# Reading the interface of a minibinder against AIM29

The target, Altered inheritance rate of mitochondria protein 29 (AIM29): MNSTKRLKMSTTFHDYDLEEPLTSNARPLKNSVITIRVIKSFPYRNVKNIVLHDYDLADKTAKDLFNDVLNKIQNEGSFRPFRNVKFDTLKIYTHAHGSKTVNLVINFDHDDDWTLDIENDKKKLFEYGIENETEISLFNKEDYLRFKENPEEKW

The starting design, a 78-residue minibinder: GLSEEEQVIEYIINRGVEFLKRKGVDKSEEELRELFKKSLRFANRLINEYGFENEMDEEDAEYGDKFFSIIEKRDKEQ

Predicted structure:
Amino acid sequence: MNSTKRLKMSTTFHDYDLEEPLTSNARPLKNSVITIRVIKSFPYRNVKNIVLHDYDLADKTAKDLFNDVLNKIQNEGSFRPFRNVKFDTLKIYTHAHGSKTVNLVINFDHDDDWTLDIENDKKKLFEYGIENETEISLFNKEDYLRFKENPEEKW
Amino acid sequence: GLSEEEQVIEYIINRGVEFLKRKGVDKSEEELRELFKKSLRFANRLINEYGFENEMDEEDAEYGDKFFSIIEKRDKEQ
């Protein structure tokens, strides 16, 4: 049996990764891993992650990303509870190796410069500063603004 | 027998407690169950803080959705 690892592509790719420092930039832009934090509810902290593997940050746009994520939500059974949210906003949560000590459901800063233009089919994801291991939140803008005005979490 | 609502609550409490113990929460299962039965909102927040939804399979997600609906409904009624 010739396994997927044995397609030589993984071995060659691993060799390059093993020769580099253990940093967020160990993977090339064309084969990055990014995490999309799908937020159903800010006050109740309902968040489920989509991990996109081998994602081409040099070719994909915010419109591509938005559609790819919506397709996963629609097609993966464990995301059924998230299908009643009108998702309309992608916002960078952290860059690779950014502050992981903030235990917030969402970052309130950077509304102007970390929000992706989901209608843009020209600007590539790397042009937003997105890189390997970047985390991005997907949510409803009205829900976000309401929560930002009164960020009371339900305990 | 348990009502449908009670069955949903019991399912999520059991799965949530198992999950939190795997995450190393320093409370006994009995303590967690008692806390969760007193406040479903507290239960929901704690399991979500530890990322329970990331480890839910499809069945867990179905029960979790019903559990969330119960909490949301009760919050509106109070």

The site centres on target K40 to N49, where Y44 sits in a loop between strands. It also includes target G77 to F82, running from a loop into a helix, and the target's tail, E153 to W155. The binder meets these with helix 3, helix 4 and the loop between them. All structures and effects described here are computed, not measured.

Each design is made from the current lead, the best design so far, and compared with it. Target residues are always marked as such; all others belong to the binder.

## Aspartates on helix 4

D75Y, placed in the starting design, shifts predicted binding very unfavorably. D75, near the end of helix 4, hydrogen-bonds to target Y44. The variant cannot be positioned reliably on the target, so it is only a guess that the ring is too bulky to replace this small polar group.

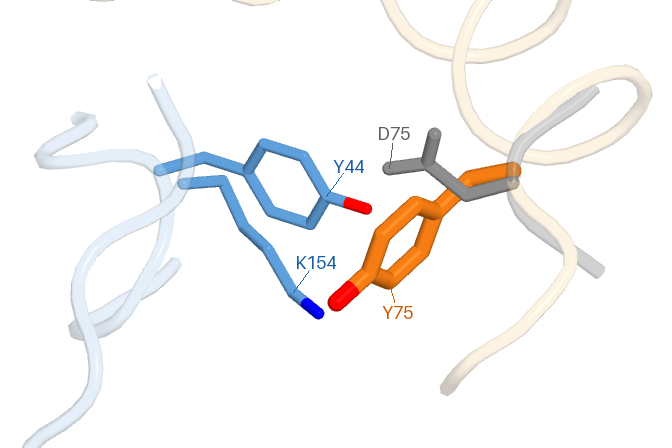
D75Y laid onto the earlier design's pose, with the old side chain in gray, the new one in orange, and target Y44 and K154 in blue. Throughout, dashed lines are the polar contacts of just the one model drawn; only those that persist from model to model count as bonds in the text.

In our computational screen, D65E is predicted to weaken binding greatly. D65 forms a salt bridge with target K40 and rests against target P81. Glutamate lies against target R80 and P81 but loses that bridge, and E62 loses its own to target R80. The charge is unchanged, so the extra length probably upsets these pairings.

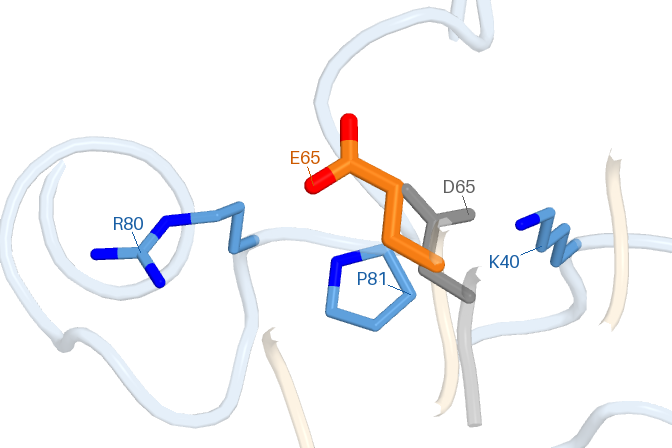
D65E beside target K40, R80 and P81.

## The faces of helices 3 and 4

Incorporating R41L in helix 3 is expected to boost affinity greatly. Arginine lies along target K154 and W155, hydrogen-bonding to the latter's backbone. Leucine gives up that bond and settles against target Y44 and W155, while D75 gains contact with target K154. A nonpolar side chain plausibly suits these rings and avoids a positive charge beside the lysine. This design becomes the current lead.

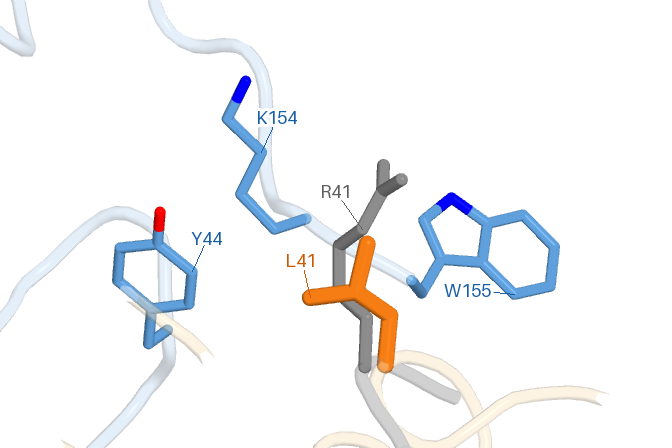
R41L among target Y44, K154 and W155.

L41K, placed in the current lead, shifts modelled binding sharply for the worse. Lysine keeps target W155 but loses target Y44, and N44 and N48 lose hydrogen bonds to the target's backbone. Positive charge again seems a poor match here.

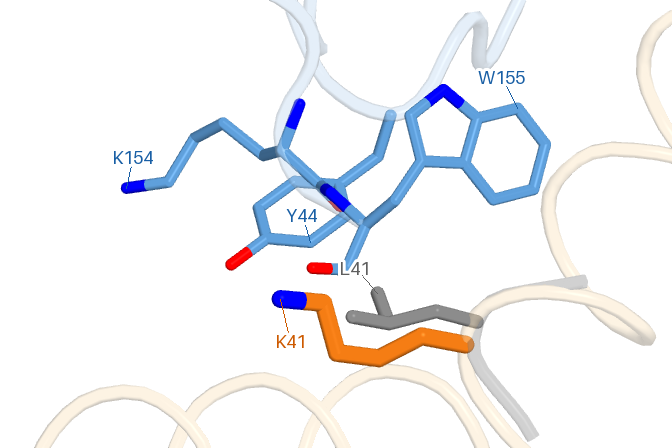
L41K with target Y44, K154 and W155.

G64Y, in helix 4, is predicted to strengthen binding. Glycine makes no lasting contact, whereas tyrosine hydrogen-bonds to target N46 and leans on target P81. Filling this space appears to outweigh the loss of hydrogen bonds from N44 and N48 to the target's backbone. The swap joins L41 in the current lead.

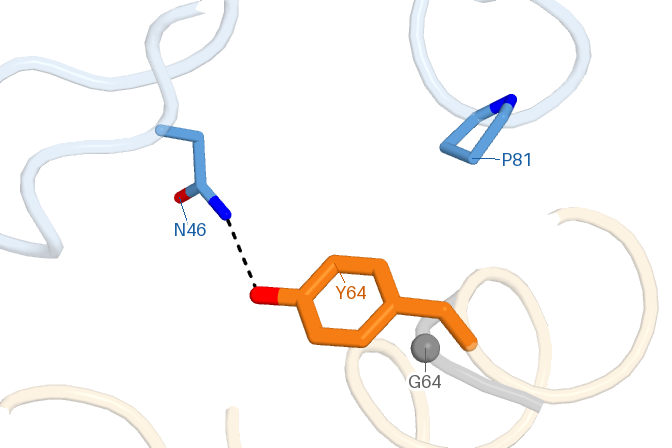
G64Y near target N46 and P81.

Incorporating E62D, also in helix 4, is not expected to alter affinity appreciably. Either acid only grazes target R80, and the loss of Y64's contact with target P81 has little apparent cost. E62 stays.

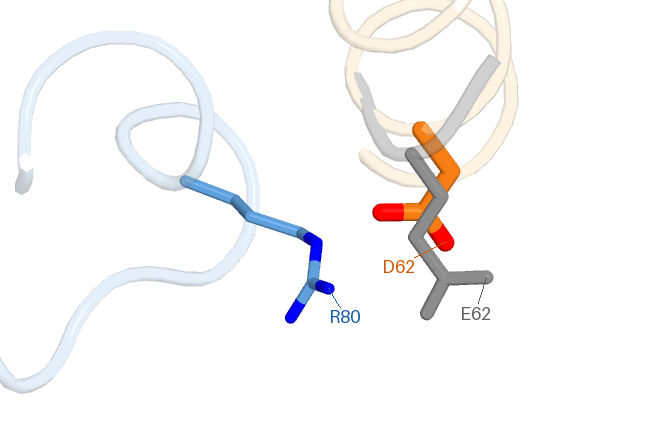
E62D beside target R80.

L41R and N48K, placed together in helix 3, shift predicted binding unfavorably. R41 leaves target Y44 and bonds to the backbone of target K154, while K48 preserves the asparagine's bond to the backbone of target Y44. Binder R45 also loses its salt bridge with target E153. The earlier swaps at 41 cast suspicion on arginine, but this pair does not isolate it.

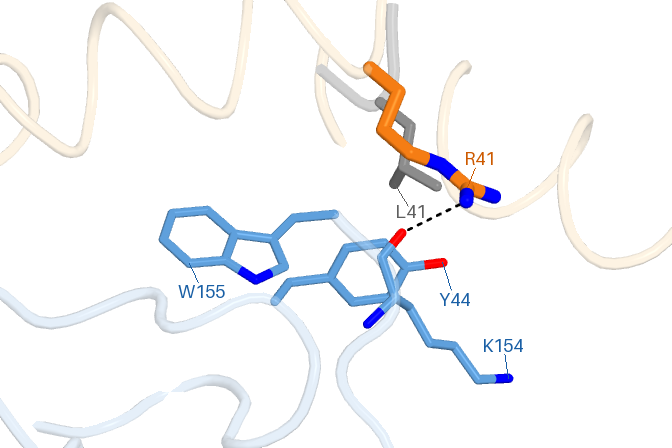
L41R among target Y44, K154 and W155.

## The connecting loop and its flanking helices

In the screen, F42V in helix 3 with E53L in the loop is predicted to strengthen binding. Valine largely gives up the phenylalanine's contact with target W155. L53 sheds the glutamate's hydrogen bonds to target N46 and V47, but nestles against both and target F82, keeping its backbone bond to target K48. N44 and N48 regain their lost bonds. Leucine may suit this partly nonpolar patch, though neither swap can take sole credit. Both enter the current lead.

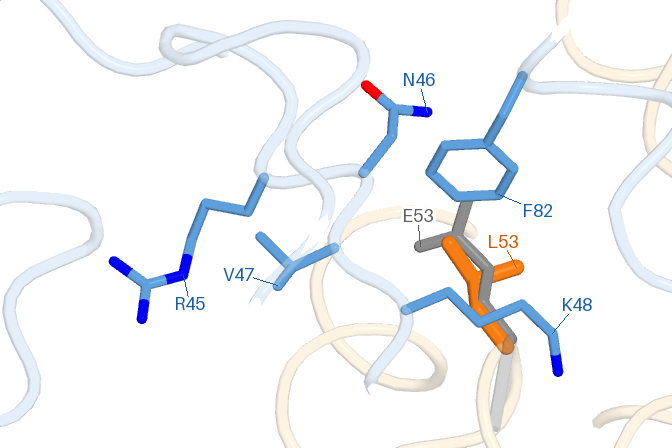
E53L alongside target R45, N46, V47, K48 and F82.

Incorporating D65L in helix 4 is expected to leave affinity about the same. In this lead, D65 touches target P81 and already lacks the bridge to target K40, so its charge may have little to offer. Leucine contacts target R80 and P81, and E62 regains its bridge to target R80. The swap is not kept.

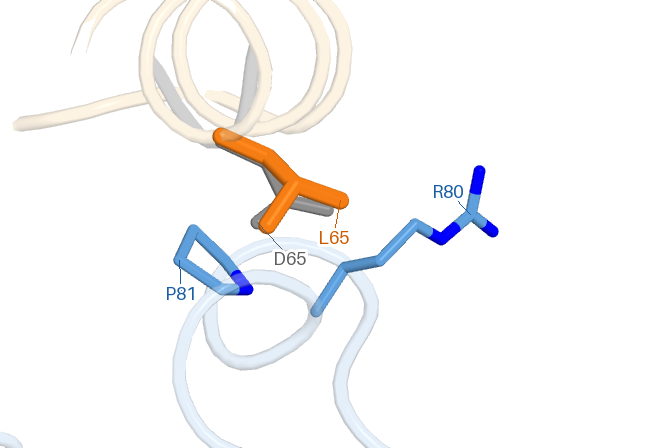
D65L beside target R80 and P81.

N54H, placed in the loop, shifts computed binding unfavorably. Asparagine touches target N49 and hydrogen-bonds to its backbone. Histidine lies against target K48 and N49 without that bond, suggesting that contact alone cannot replace a well-placed polar group along this strand.

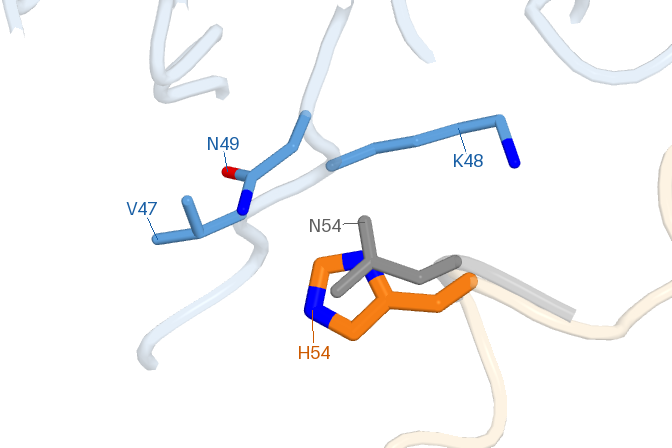
N54H along target V47, K48 and N49.

F68P is predicted to weaken binding severely. The phenylalanine ring sits against target K40, Y44 and N46, and proline holds on to none of them. Lacking a backbone NH, proline may also distort helix 4.

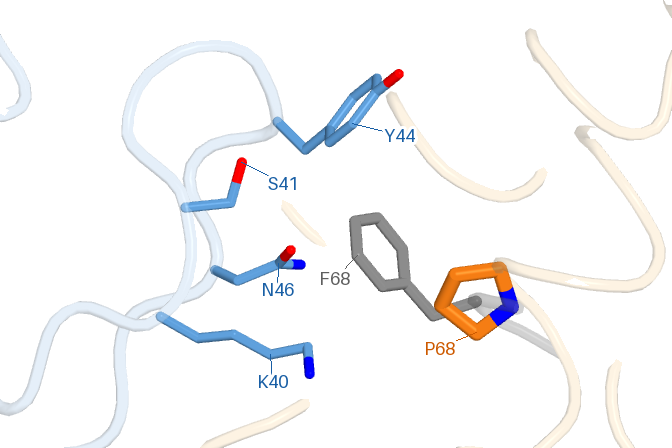
F68P facing target K40, S41, Y44 and N46.

Incorporating E58L and A61Y, early in helix 4, is expected to reduce affinity. Position 58 loses target G77, while position 61 keeps target S78 but loses target P81. Y64 also parts from target P81, and L53 from target F82. Tyrosine may be too large for the alanine's place, but either swap could be responsible.

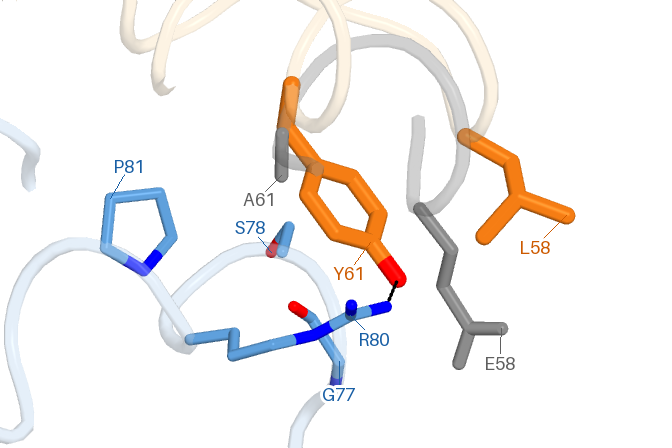
A61Y and E58L near target G77, S78, R80 and P81.

N54E in the loop and D75W in helix 4 together shift predicted binding unfavorably. E54 retains the bond to the backbone of target N49 and adds a backbone bond to target K48. W75 still touches target K154, but forfeits the salt bridge to it and the hydrogen bond to target Y44. Alongside D75Y, this suggests that large rings fit poorly at 75, although N54E may contribute.

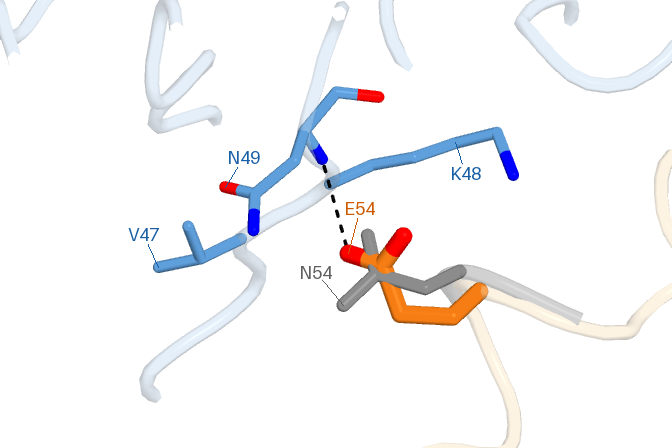
N54E along target V47, K48 and N49.

## The rim and the surface around target Y44

In the screen, E62W in helix 4 is predicted to leave binding essentially unchanged. Tryptophan rests against target R80 as glutamate does, so this position seems tolerant of size and charge. The current lead stands.

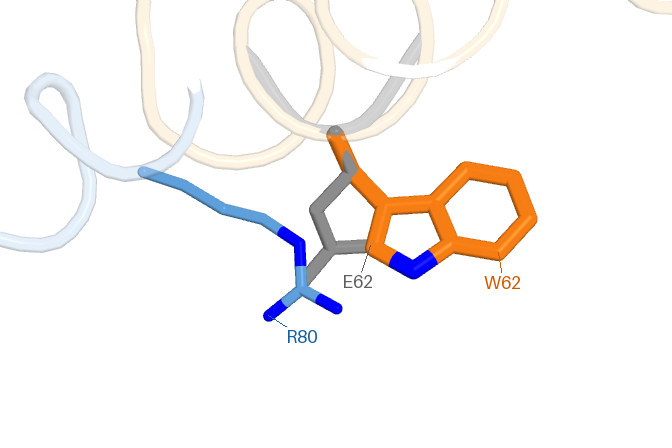
E62W beside target R80.

Incorporating S39W, in the loop before helix 3, makes little difference to expected affinity. Neither side chain engages the target consistently, which probably explains why the bulk adds nothing. S39 stays.

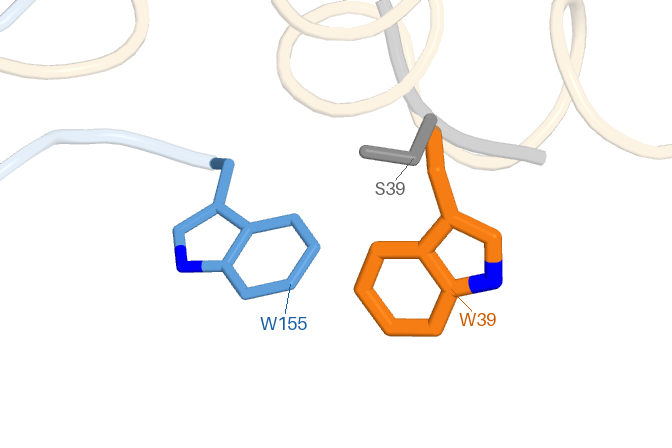
S39W with target W155.

R45G in helix 3 and F68D in helix 4 shift modelled binding unfavorably. Glycine removes a positive charge near target R45, but also the salt bridge with target E153 and most contact with target W155. D68 pairs with target K40 and hydrogen-bonds to target N46, yet loses target Y44. The new polar contacts apparently fail to cover the combined losses.

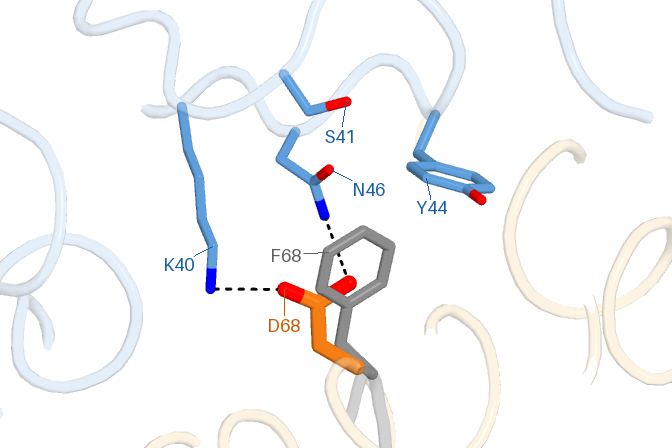
F68D facing target K40, S41, Y44 and N46.

L41I in helix 3 with E58D in helix 4 is predicted to leave binding much as it was. Isoleucine keeps target K154 and W155 but not target Y44, hinting that nonpolar character matters more at 41 than that particular contact. D58 stays against target G77 and adds a bond to the backbone of target S78, which could mask a cost. Neither swap is kept.

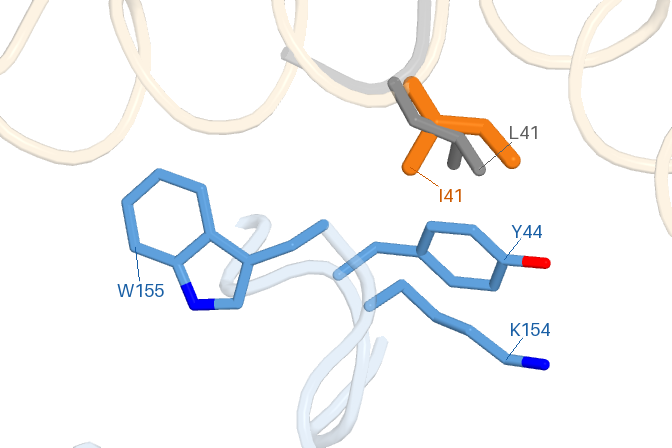
L41I among target Y44, K154 and W155.

Incorporating D57S in the connecting loop is not expected to change affinity noticeably. Both residues merely brush target S78, leaving little to gain or lose. D57 stays.

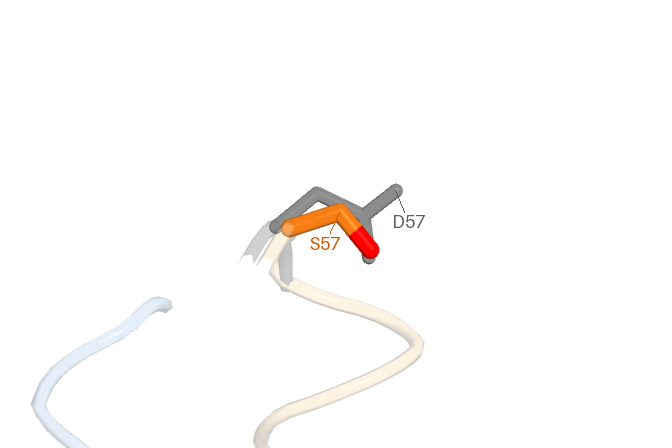
D57S, with no target residue close enough to be drawn.

D57Y in the loop and F68H in helix 4 leave predicted binding about where it was. Y57 loses even the faint contact with target S78. Histidine stays against target K40 and Y44 and hydrogen-bonds to target N46, so another flat ring seems able to stand in for phenylalanine. The pair is not carried forward.

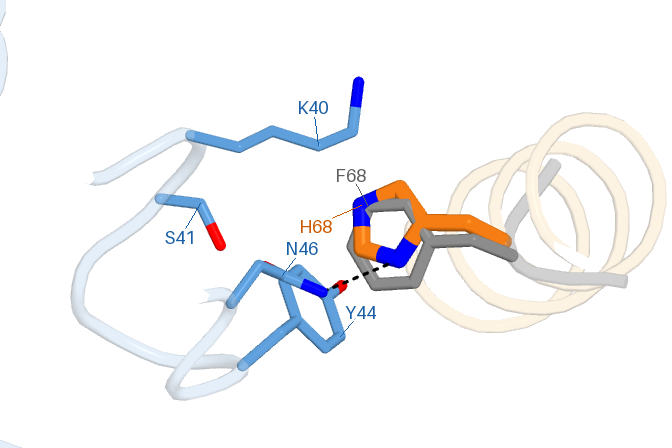
F68H facing target K40, S41, Y44 and N46.

## The whole interface

The best design overall carries R41L, F42V, E53L and G64Y, and is predicted to bind far better than the start.

Its sequence: GLSEEEQVIEYIINRGVEFLKRKGVDKSEEELRELFKKSLLVANRLINEYGFLNEMDEEDAEYYDKFFSIIEKRDKEQ

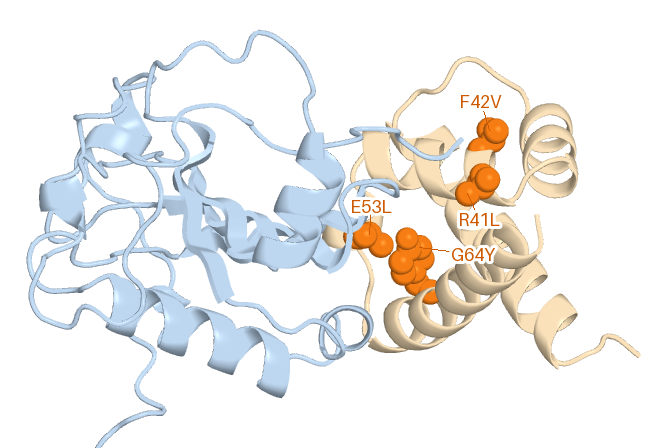
The final complex, with the target in pale blue, the binder in pale orange and the side chains that differ from the start as orange spheres.

The predictions favor an uncharged, aliphatic side chain at 41 beside target W155, a tyrosine at 64 reaching target N46, and a flat ring at 68 against target K40 and Y44. Leucine at 53, near target V47 and F82, is favored in combination with valine at 42. Around these, they favor a hydrogen-bonding partner at 54 for the backbone of target N49, and aspartate at 75 for target Y44 and K154. Positions 39, 57 and 62 accept the swaps tried without clear gain.

They disfavor positive charge at 41, histidine at 54, proline at 68, large rings at 75 and, at least in the starting design, glutamate at 65. They also argue against pairing E58L with A61Y, or R45G with F68D.